# Fitting a minibinder to a NUDIX hydrolase

The target is a NUDIX hydrolase from Gammaproteobacteria: MKAIRAKSVCLFRNQGKVLLAECFDPAKNEKYLSPVGGGIEFGERSADAAVREVKEELNAEVHNLKLLDIDENLFFYNGRECHEIVFIYEADFKDESFYQKGMISGAESNGDQFEARWYEVERLTCSGVSVYPGGVLAVL

The starting binder has 74 residues: MSALLRLYRELRRGNIREALRRLREAARSGDDPEVAAEIYRAVEAVADRNPSQAFGILKYRLRRQFGLSRREGV

Folding the sequences together gives this model.
């Protein structure tokens, strides 16, 4: 049965850079970049999901949340039509040490490890590297 | 008004192929053909596989070209 998924992601910016996790798309056999975030749970506000996902995945506290945009993604995955509504937030880390790290280790809820790094936004616009959701670059 | 600024003001999310045509024309005969060509290549590289990213790149690059904030010109 087709369903619309709701997700929240959180952007952190520092001097022309943005924090993105390296992810892998097995259907396309390629790497892509994505902000930290995940699914909104039933009964959960999108802002609370953004905070919860950052806490769960990076063990980080955030503040100054602002909603930047809502991105609508329609795509195919494993032969199925997919429809996602993604709330794109920005926020600040409360612990400023996160801005001093070149790499931040994280873990998804299934235990998979990932690395998030600071990327220069301008280079992302000319490198050809995939960023998902696609609307992320429109708000930077 | 330059072709690139006109493109920015008329830019709509759902029509990246039209934006690419206008970028190509600006690269041939516009006021800033080298800038238009550079933007065309960046946008075209992702346009088929990620039209939303292509739109984002186009919007970002045109804002930077004209010194606009992400909230101006929308």
């Amino acid at each position: 049965m087709k369903a619309i998924r709701a997700k929240s992601v959180c952007l952190f910016r520092n001097q022309g850079k943005v924090l993105l996790a390296e992810c892998f798309d097995p259907a396309k056999n390629e790497k892509y970049l994505s902000p930290v975030g995940g699914g909104i749970e039933f009964g959960e506000r999108s802002a609370d999901a953004a905070v919860r996902e950052v806490k769960e995945e990076l063990n980080a506290e955030v503040h100054n949340l602002k909603l930047l945009d809502i991105d609508e993604n329609l795509f195919f995955y494993n032969g199925r039509e997919c429809h996602e509504i993604v709330f794109i937030y920005e926020a600040d880390f409360k612990d400023e040490s996160f801005y001093q790290k070149g790499m931040i280790s994280g873990a998804e809820s299934n235990g998979d490890q990932f690395e998030a790094r600071w990327y220069e936004v301008e280079r992302l616009t000319c490198s050809g590297v995939s960023v998902y959701p696609g609307g992320v670059l429109a708000v930077l | 008004m330059s072709a690139l600024l006109r493109l920015y003001r008329e830019l709509r999310r759902g029509n990246i192929r039209e934006a690419l045509r206008r970028l190509r024309e600006a690269a041939r005969s516009g006021d800033d053909p080298e800038v238009a060509a550079e933007i065309y290549r960046a946008v075209e590289a992702v346009a088929d596989r990620n039209p939303s990213q292509a739109f984002g790149i186009l919007k970002y690059r045109l804002r930077r070209q004209f010194g606009l904030s992400r909230r101006e010109g929308v």

The site centers on the target's Val121 to Leu140, a stretch of short helices and loops, with an acidic strand carrying Asp69 and Asp71 nearby. The binder meets it mainly through helix 4, assisted by helix 3 and the loop residues Arg13, Asn50 and Arg70.

All structures and binding outcomes here are computed, and none has been measured. Each round adds mutations to the baseline, the best design so far, and is compared with it.

## Helix 3 and the target's Thr125

Round 1 tries A42V+R61I, which is predicted to destabilize the complex severely. In the starting binder, Ala42 on helix 3 only grazes the target's Thr125, while Arg61 on helix 4 rests against it. The variant has no reliable docked arrangement. Both new side chains branch close to the backbone and may fit awkwardly here, though neither is tested alone.

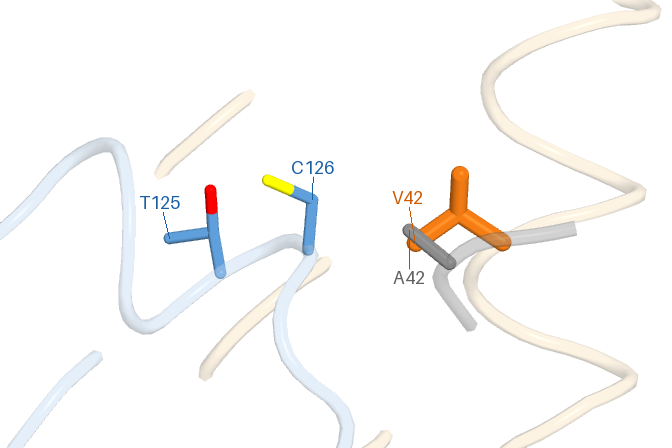
A42V beside the target's Thr125 and Cys126, with the old side chain in gray, the new one in orange and target residues in blue. These views use one predicted model apiece and draw its polar contacts as dashes; the description keeps to bonds found in a majority of the models.

Round 2, A42N+A45L, is predicted to bind more tightly. The binder's Asn42 reaches the target's Thr125 and Cys126, and Leu45 lies against target Gly128, where alanine had no lasting contact. Glycine leaves its backbone exposed, so the longer side chains plausibly fill open space together. Meanwhile, binder Lys59 replaces Phe55 against target Ala138. Both mutations enter the baseline.

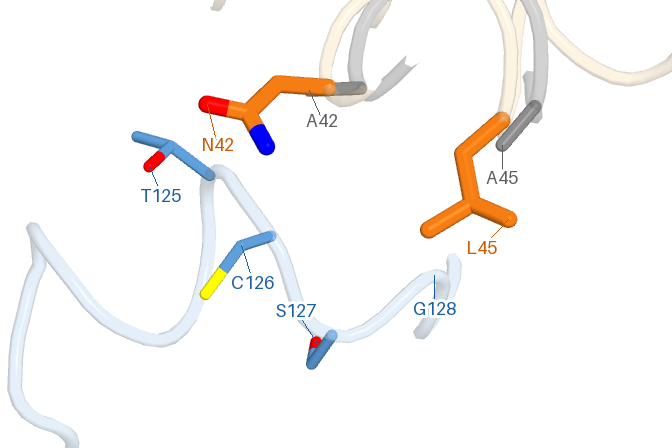
A42N and A45L alongside the target's Thr125, Cys126, Ser127 and Gly128.

## Around the edges of the interface

In round 3, R17E+S69P is expected to leave binding about the same. Neither binder position, one in helix 2 and one in a loop, touches the target consistently before or after. That may be why a charge reversal and a rigid proline are tolerated. The baseline stays.

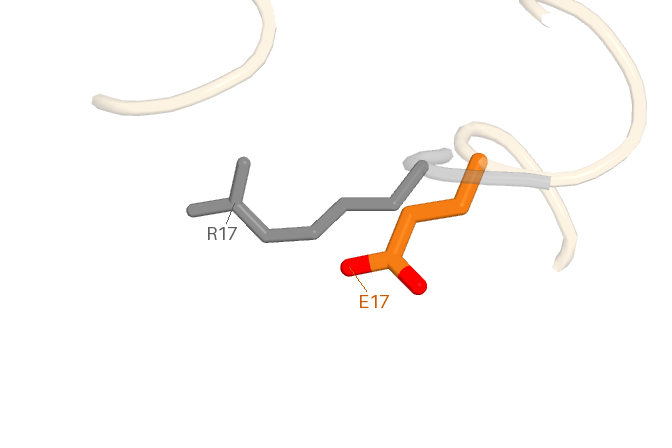
R17E, with no target residue near enough to draw.

Round 4 brings L5V+Q65R, and the result is expected to be a stronger binder. Neither position, in helix 1 and helix 4 respectively, holds a steady target contact in either form. Elsewhere, binder Phe55 returns to target Ala138 and binder Arg61 gains a hydrogen bond to target Thr125. But the binder's Arg49 and Arg64 lose salt bridges to the target's Glu30 and Glu122, and its Ile57 leaves target Leu137. These mixed shifts don't explain the gain. Both mutations are carried forward.

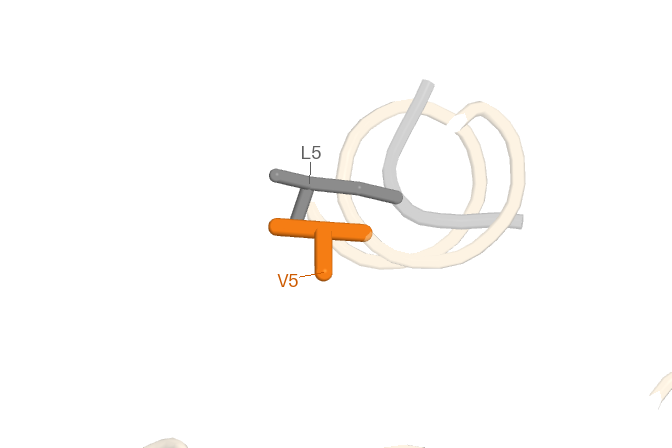
L5V, too far from the target for any of its residues to appear.

## Helix 4 and its neighbors on helix 3

With I57E+Y60T, round 5 is predicted to bind far more weakly. In the baseline, Ile57 leans on the target's Thr125, and Tyr60 spreads across its Val121, Thr125 and Leu140. After the change, the binder cannot be placed with confidence. Putting a charge on this largely nonpolar patch while removing the ring that covers it is a likely cause.

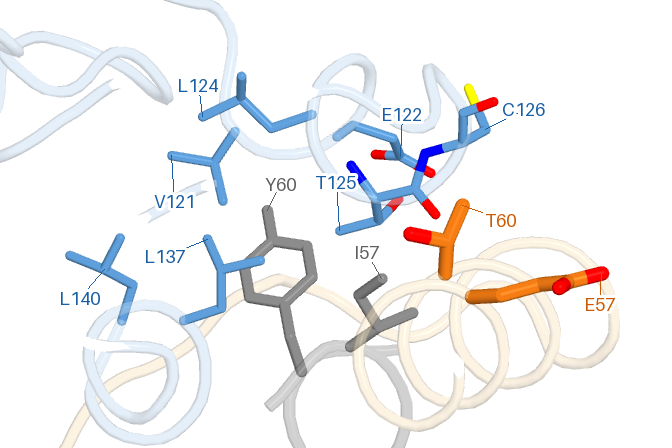
Y60T and I57E, laid onto the earlier design's pose, near target residues including Val121, Thr125, Leu137 and Leu140.

Round 6 tests N42H+K59L, which is expected to hurt badly. The binder's Asn42 had fitted against the target's Thr125 and Cys126, and its Lys59 against target Ala138. No dependable pose remains. Histidine's ring, like the branched valine earlier, may be the wrong shape for position 42, but the leucine could equally be responsible.

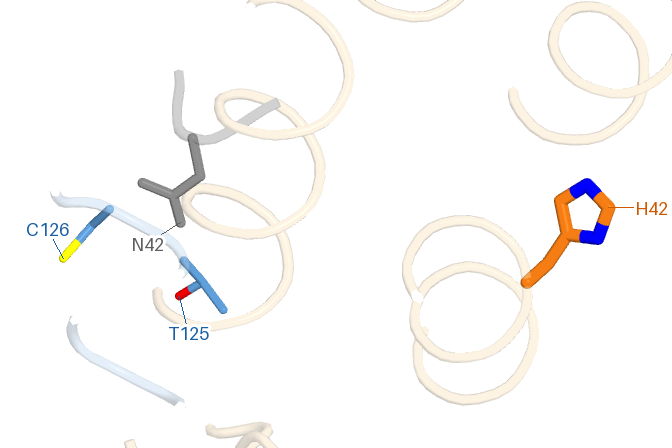
N42H, laid onto the earlier design's pose, beside the target's Thr125 and Cys126.

Round 7's V46T+K59H is predicted to destabilize the complex sharply. Binder His59 hydrogen-bonds to the backbone of target Ala138, where lysine simply rested, but binder Arg63 loses its own bond there. On helix 3, Val46 sat against target Gly128, which the more polar threonine hardly reaches. The binder's Asn42 also leaves target Thr125, and its Leu45 leaves Gly128. The new hydrogen bond seems a poor trade for this loosening.

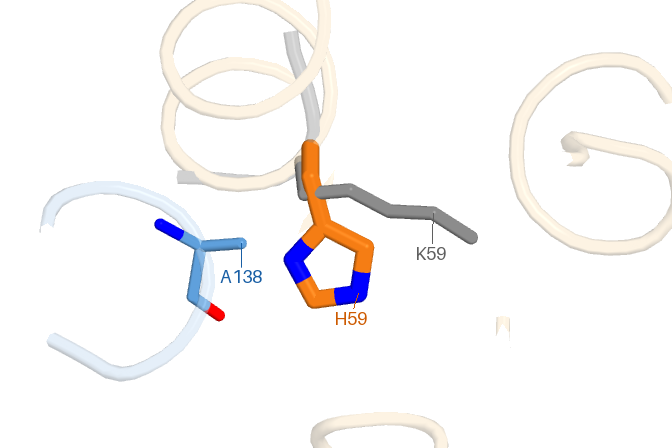
K59H next to the target's Ala138.

Y60V+R63D, in round 8, is expected to make a much weaker binder, and its position on the target becomes uncertain. Valine is nonpolar but probably too short to span the target's Val121, Thr125 and Leu140 as tyrosine does. Aspartate, in turn, cannot donate the hydrogen bond that binder Arg63 gave to the backbone of target Ala138. Either loss could matter.

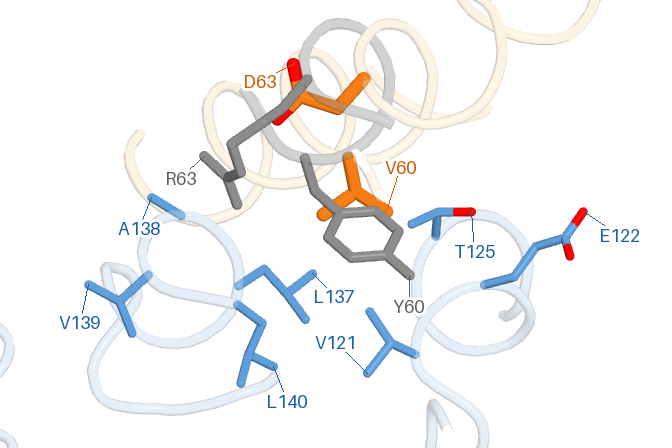
Y60V and R63D facing target residues including Val121, Thr125, Ala138 and Leu140.

In round 9, L45Q+S52L is predicted to bind more weakly. Binder Gln45 keeps leucine's contact with target Gly128 and adds a hydrogen bond to the backbone of target Cys126. Binder Leu52 touches target Gly134, just as serine did. The contacts offer no clear reason for the decline, although a polar group gives up bonds to water when it is buried, so a new hydrogen bond need not be a net gain.

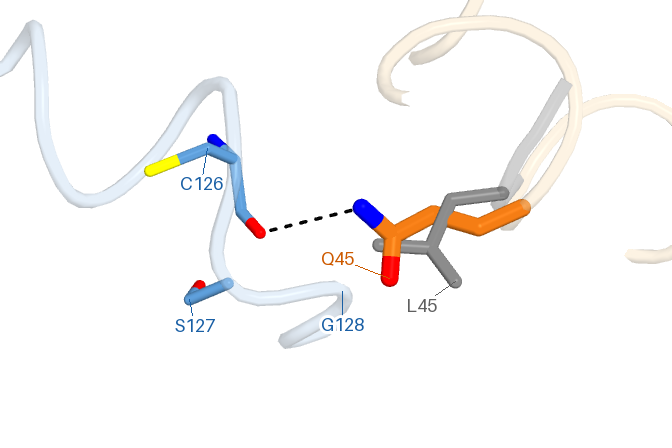
L45Q by the target's Cys126, Ser127 and Gly128.

Round 10 reverses charges with R61E+R63E, which is expected to hurt considerably. Binder Glu61 touches and hydrogen-bonds to target Thr125, as arginine did. Glu63, however, loses the bond to the backbone of target Ala138, and binder Lys59 takes it up. New contacts from the binder's Ile57 and Arg64 don't rescue the design. Added negative charge near the target's Glu122 may also contribute.

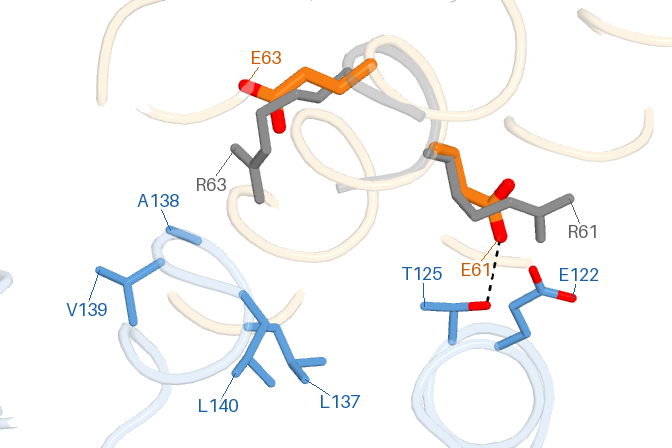
R61E and R63E near target residues including Glu122, Thr125 and Ala138.

Round 11 pairs K59A+R61L and is predicted to stabilize the complex. Binder Ala59 gives up lysine's contact with target Ala138, while Leu61 stays against target Thr125 without arginine's hydrogen bond. Binder Ile57 regains target Leu137, and Arg65 forms a salt bridge with target Glu122, though binder Glu38 also comes close to that like charge. Leucine may suit this spot because it is nonpolar and, unlike the isoleucine of round 1, branches farther from the backbone. The credit is shared, and both mutations join the baseline.

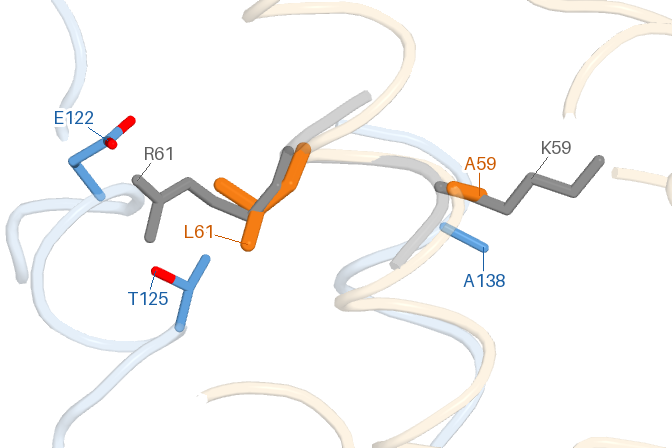
R61L and K59A with the target's Glu122, Thr125 and Ala138.

## The start of helix 4 and the acidic strand

For round 12, E25A+S52Q is predicted to bind about as tightly as the baseline. Binder position 25, on helix 2, stays clear of the target, and Gln52 keeps serine's contact with target Gly134. There appears to be room for a longer polar side chain, but no benefit. Neither mutation is kept.

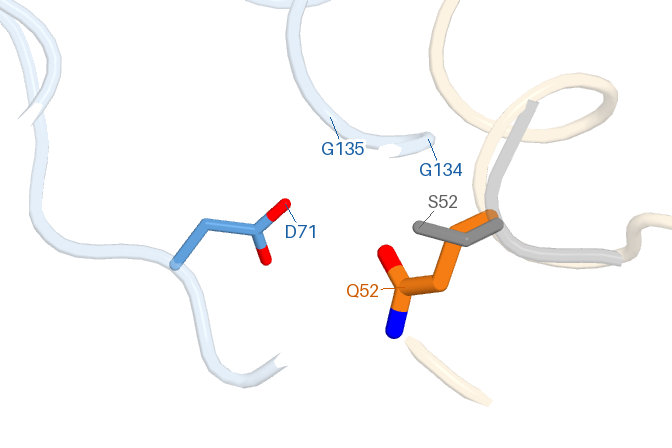
S52Q near the target's Asp71, Gly134 and Gly135.

Round 13 tries S52Q+L58A, which is expected to be a far weaker binder. Gln52 again touches target Gly134, and its harmless showing in round 12 points suspicion at L58A. Neither leucine nor alanine at binder position 58 has a steady target contact, so leucine may instead support the binder's own fold. Binder Arg13 loses its salt bridge to target Asp69, while Tyr60 gains contact and a hydrogen bond with target Glu122.

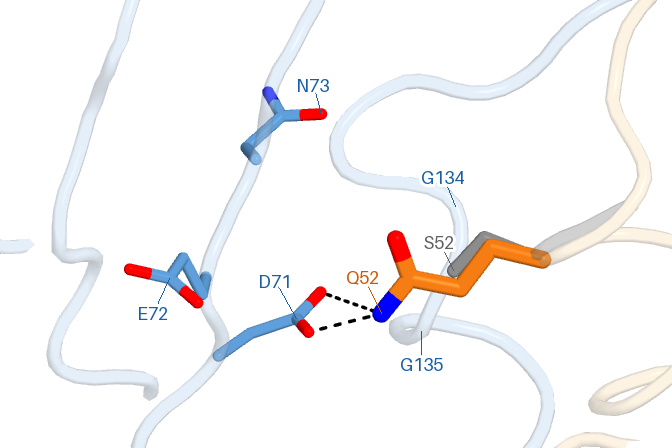
S52Q with the target's Asp71, Glu72, Asn73, Gly134 and Gly135.

In round 14, L7I+F55K is predicted to destabilize the complex greatly. Binder position 7, in helix 1, is off the interface in both forms. Phe55 covered the target's Ala138, and lysine abandons that nonpolar spot, perhaps preferring water. The binder's Arg13 loses its salt bridge to target Asp69, and its Arg70 trades a backbone hydrogen bond at target Leu68 for one at Val139. Binder Tyr60 again bonds to target Glu122, without offsetting the losses.

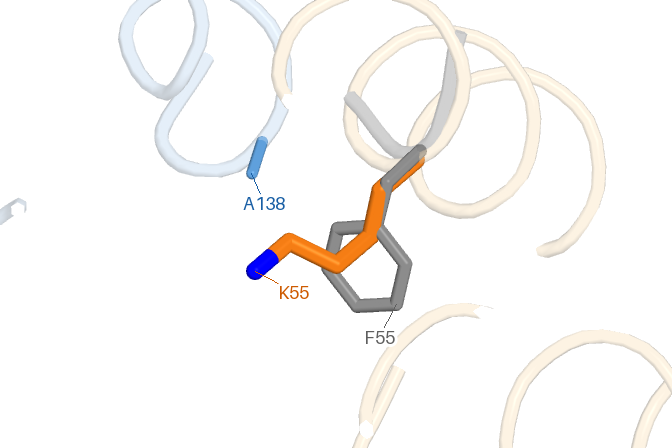
F55K beside the target's Ala138.

Round 15, R13F+R65K, is expected to hurt a great deal. Binder Arg13 formed salt bridges with the target's Asp69 and Asp71, which an uncharged phenylalanine cannot replace. The shorter Lys65 keeps its charge but drops the bridge to target Glu122, which binder Arg64 picks up. Binder Phe55 also leaves target Ala138. Losing the link to the acidic strand is a plausible cause, though it is not isolated.

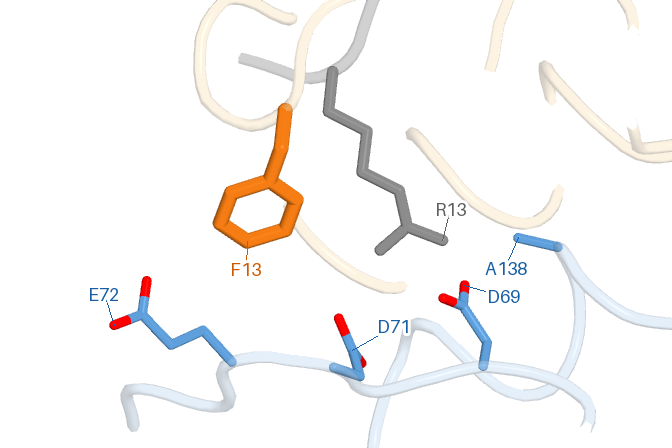
R13F near the target's Asp69, Asp71, Glu72 and Ala138.

With R49L+Y60R, round 16 is predicted to bind much more weakly, and no trustworthy pose emerges. Leucine cannot supply the side-chain hydrogen bond from binder Arg49 to the backbone of target Gly128. Arginine at binder position 60 has length, but brings charge and lacks the ring that covered the target's Val121, Thr125 and Leu140.

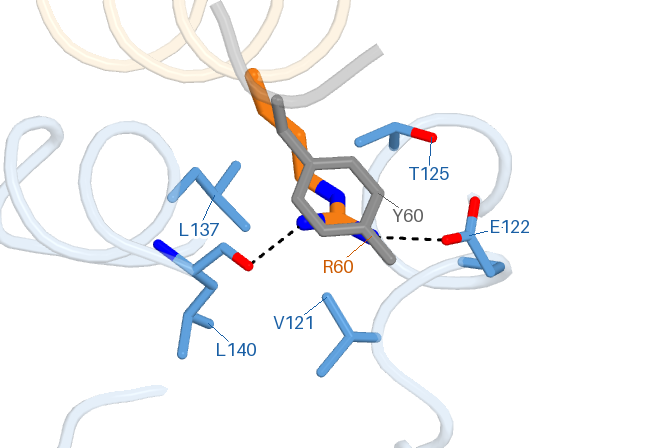
Y60R facing the target's Val121, Glu122, Thr125, Leu137 and Leu140.

## What this target wants

The best design comes from round 11 and carries L5V+A42N+A45L+K59A+R61L+Q65R. It is predicted to bind far more tightly than the starting binder, with a confidently modelled interface.

Its sequence is: MSALVRLYRELRRGNIREALRRLREAARSGDDPEVAAEIYRNVELVADRNPSQAFGILAYLLRRRFGLSRREGV

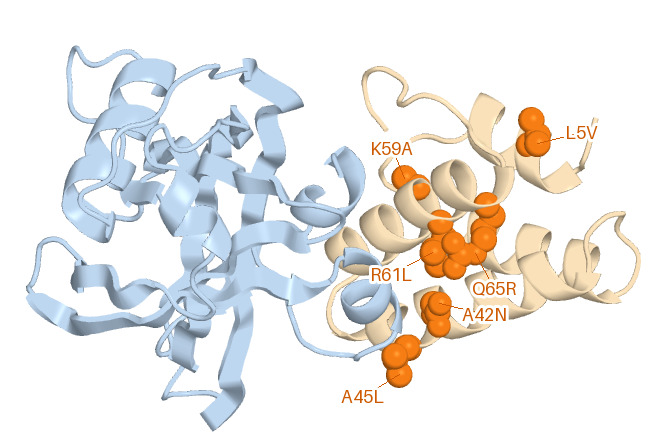
The whole final complex, with the target in pale blue, the binder in pale orange and side chains that differ from the start as orange spheres.

The predictions favor nonpolar cover from helix 4: the binder's Phe55, Ile57, Tyr60 and Leu61 over the target's Val121, Thr125, Leu137, Ala138 and Leu140. A large aromatic at position 60 looks especially important, since every variant replacing it loses a reliable pose. On helix 3, they favor compact Asn42 and nonpolar Leu45 and Val46 along the target's Thr125 to Gly128.

They also favor hydrogen bonds to exposed target backbone, from binder Arg49 to Gly128, Gln53 to Val129 and Val131, and Arg63 to Ala138. Positive charge belongs opposite the target's acids, with binder Arg13 and Arg70 at the strand bearing Asp69 and Asp71, and Arg65 at Glu122. Alanine suffices at binder position 59, and serine at 52.

Because mutations came in pairs, most single-position lessons are inferences. With that caution, the predictions argue against acids at binder positions 57, 61 and 63, lysine at 55, smaller or charged replacements for Tyr60, removing the charge of Arg13, and trimming Leu58 just because it makes no steady contact with the target.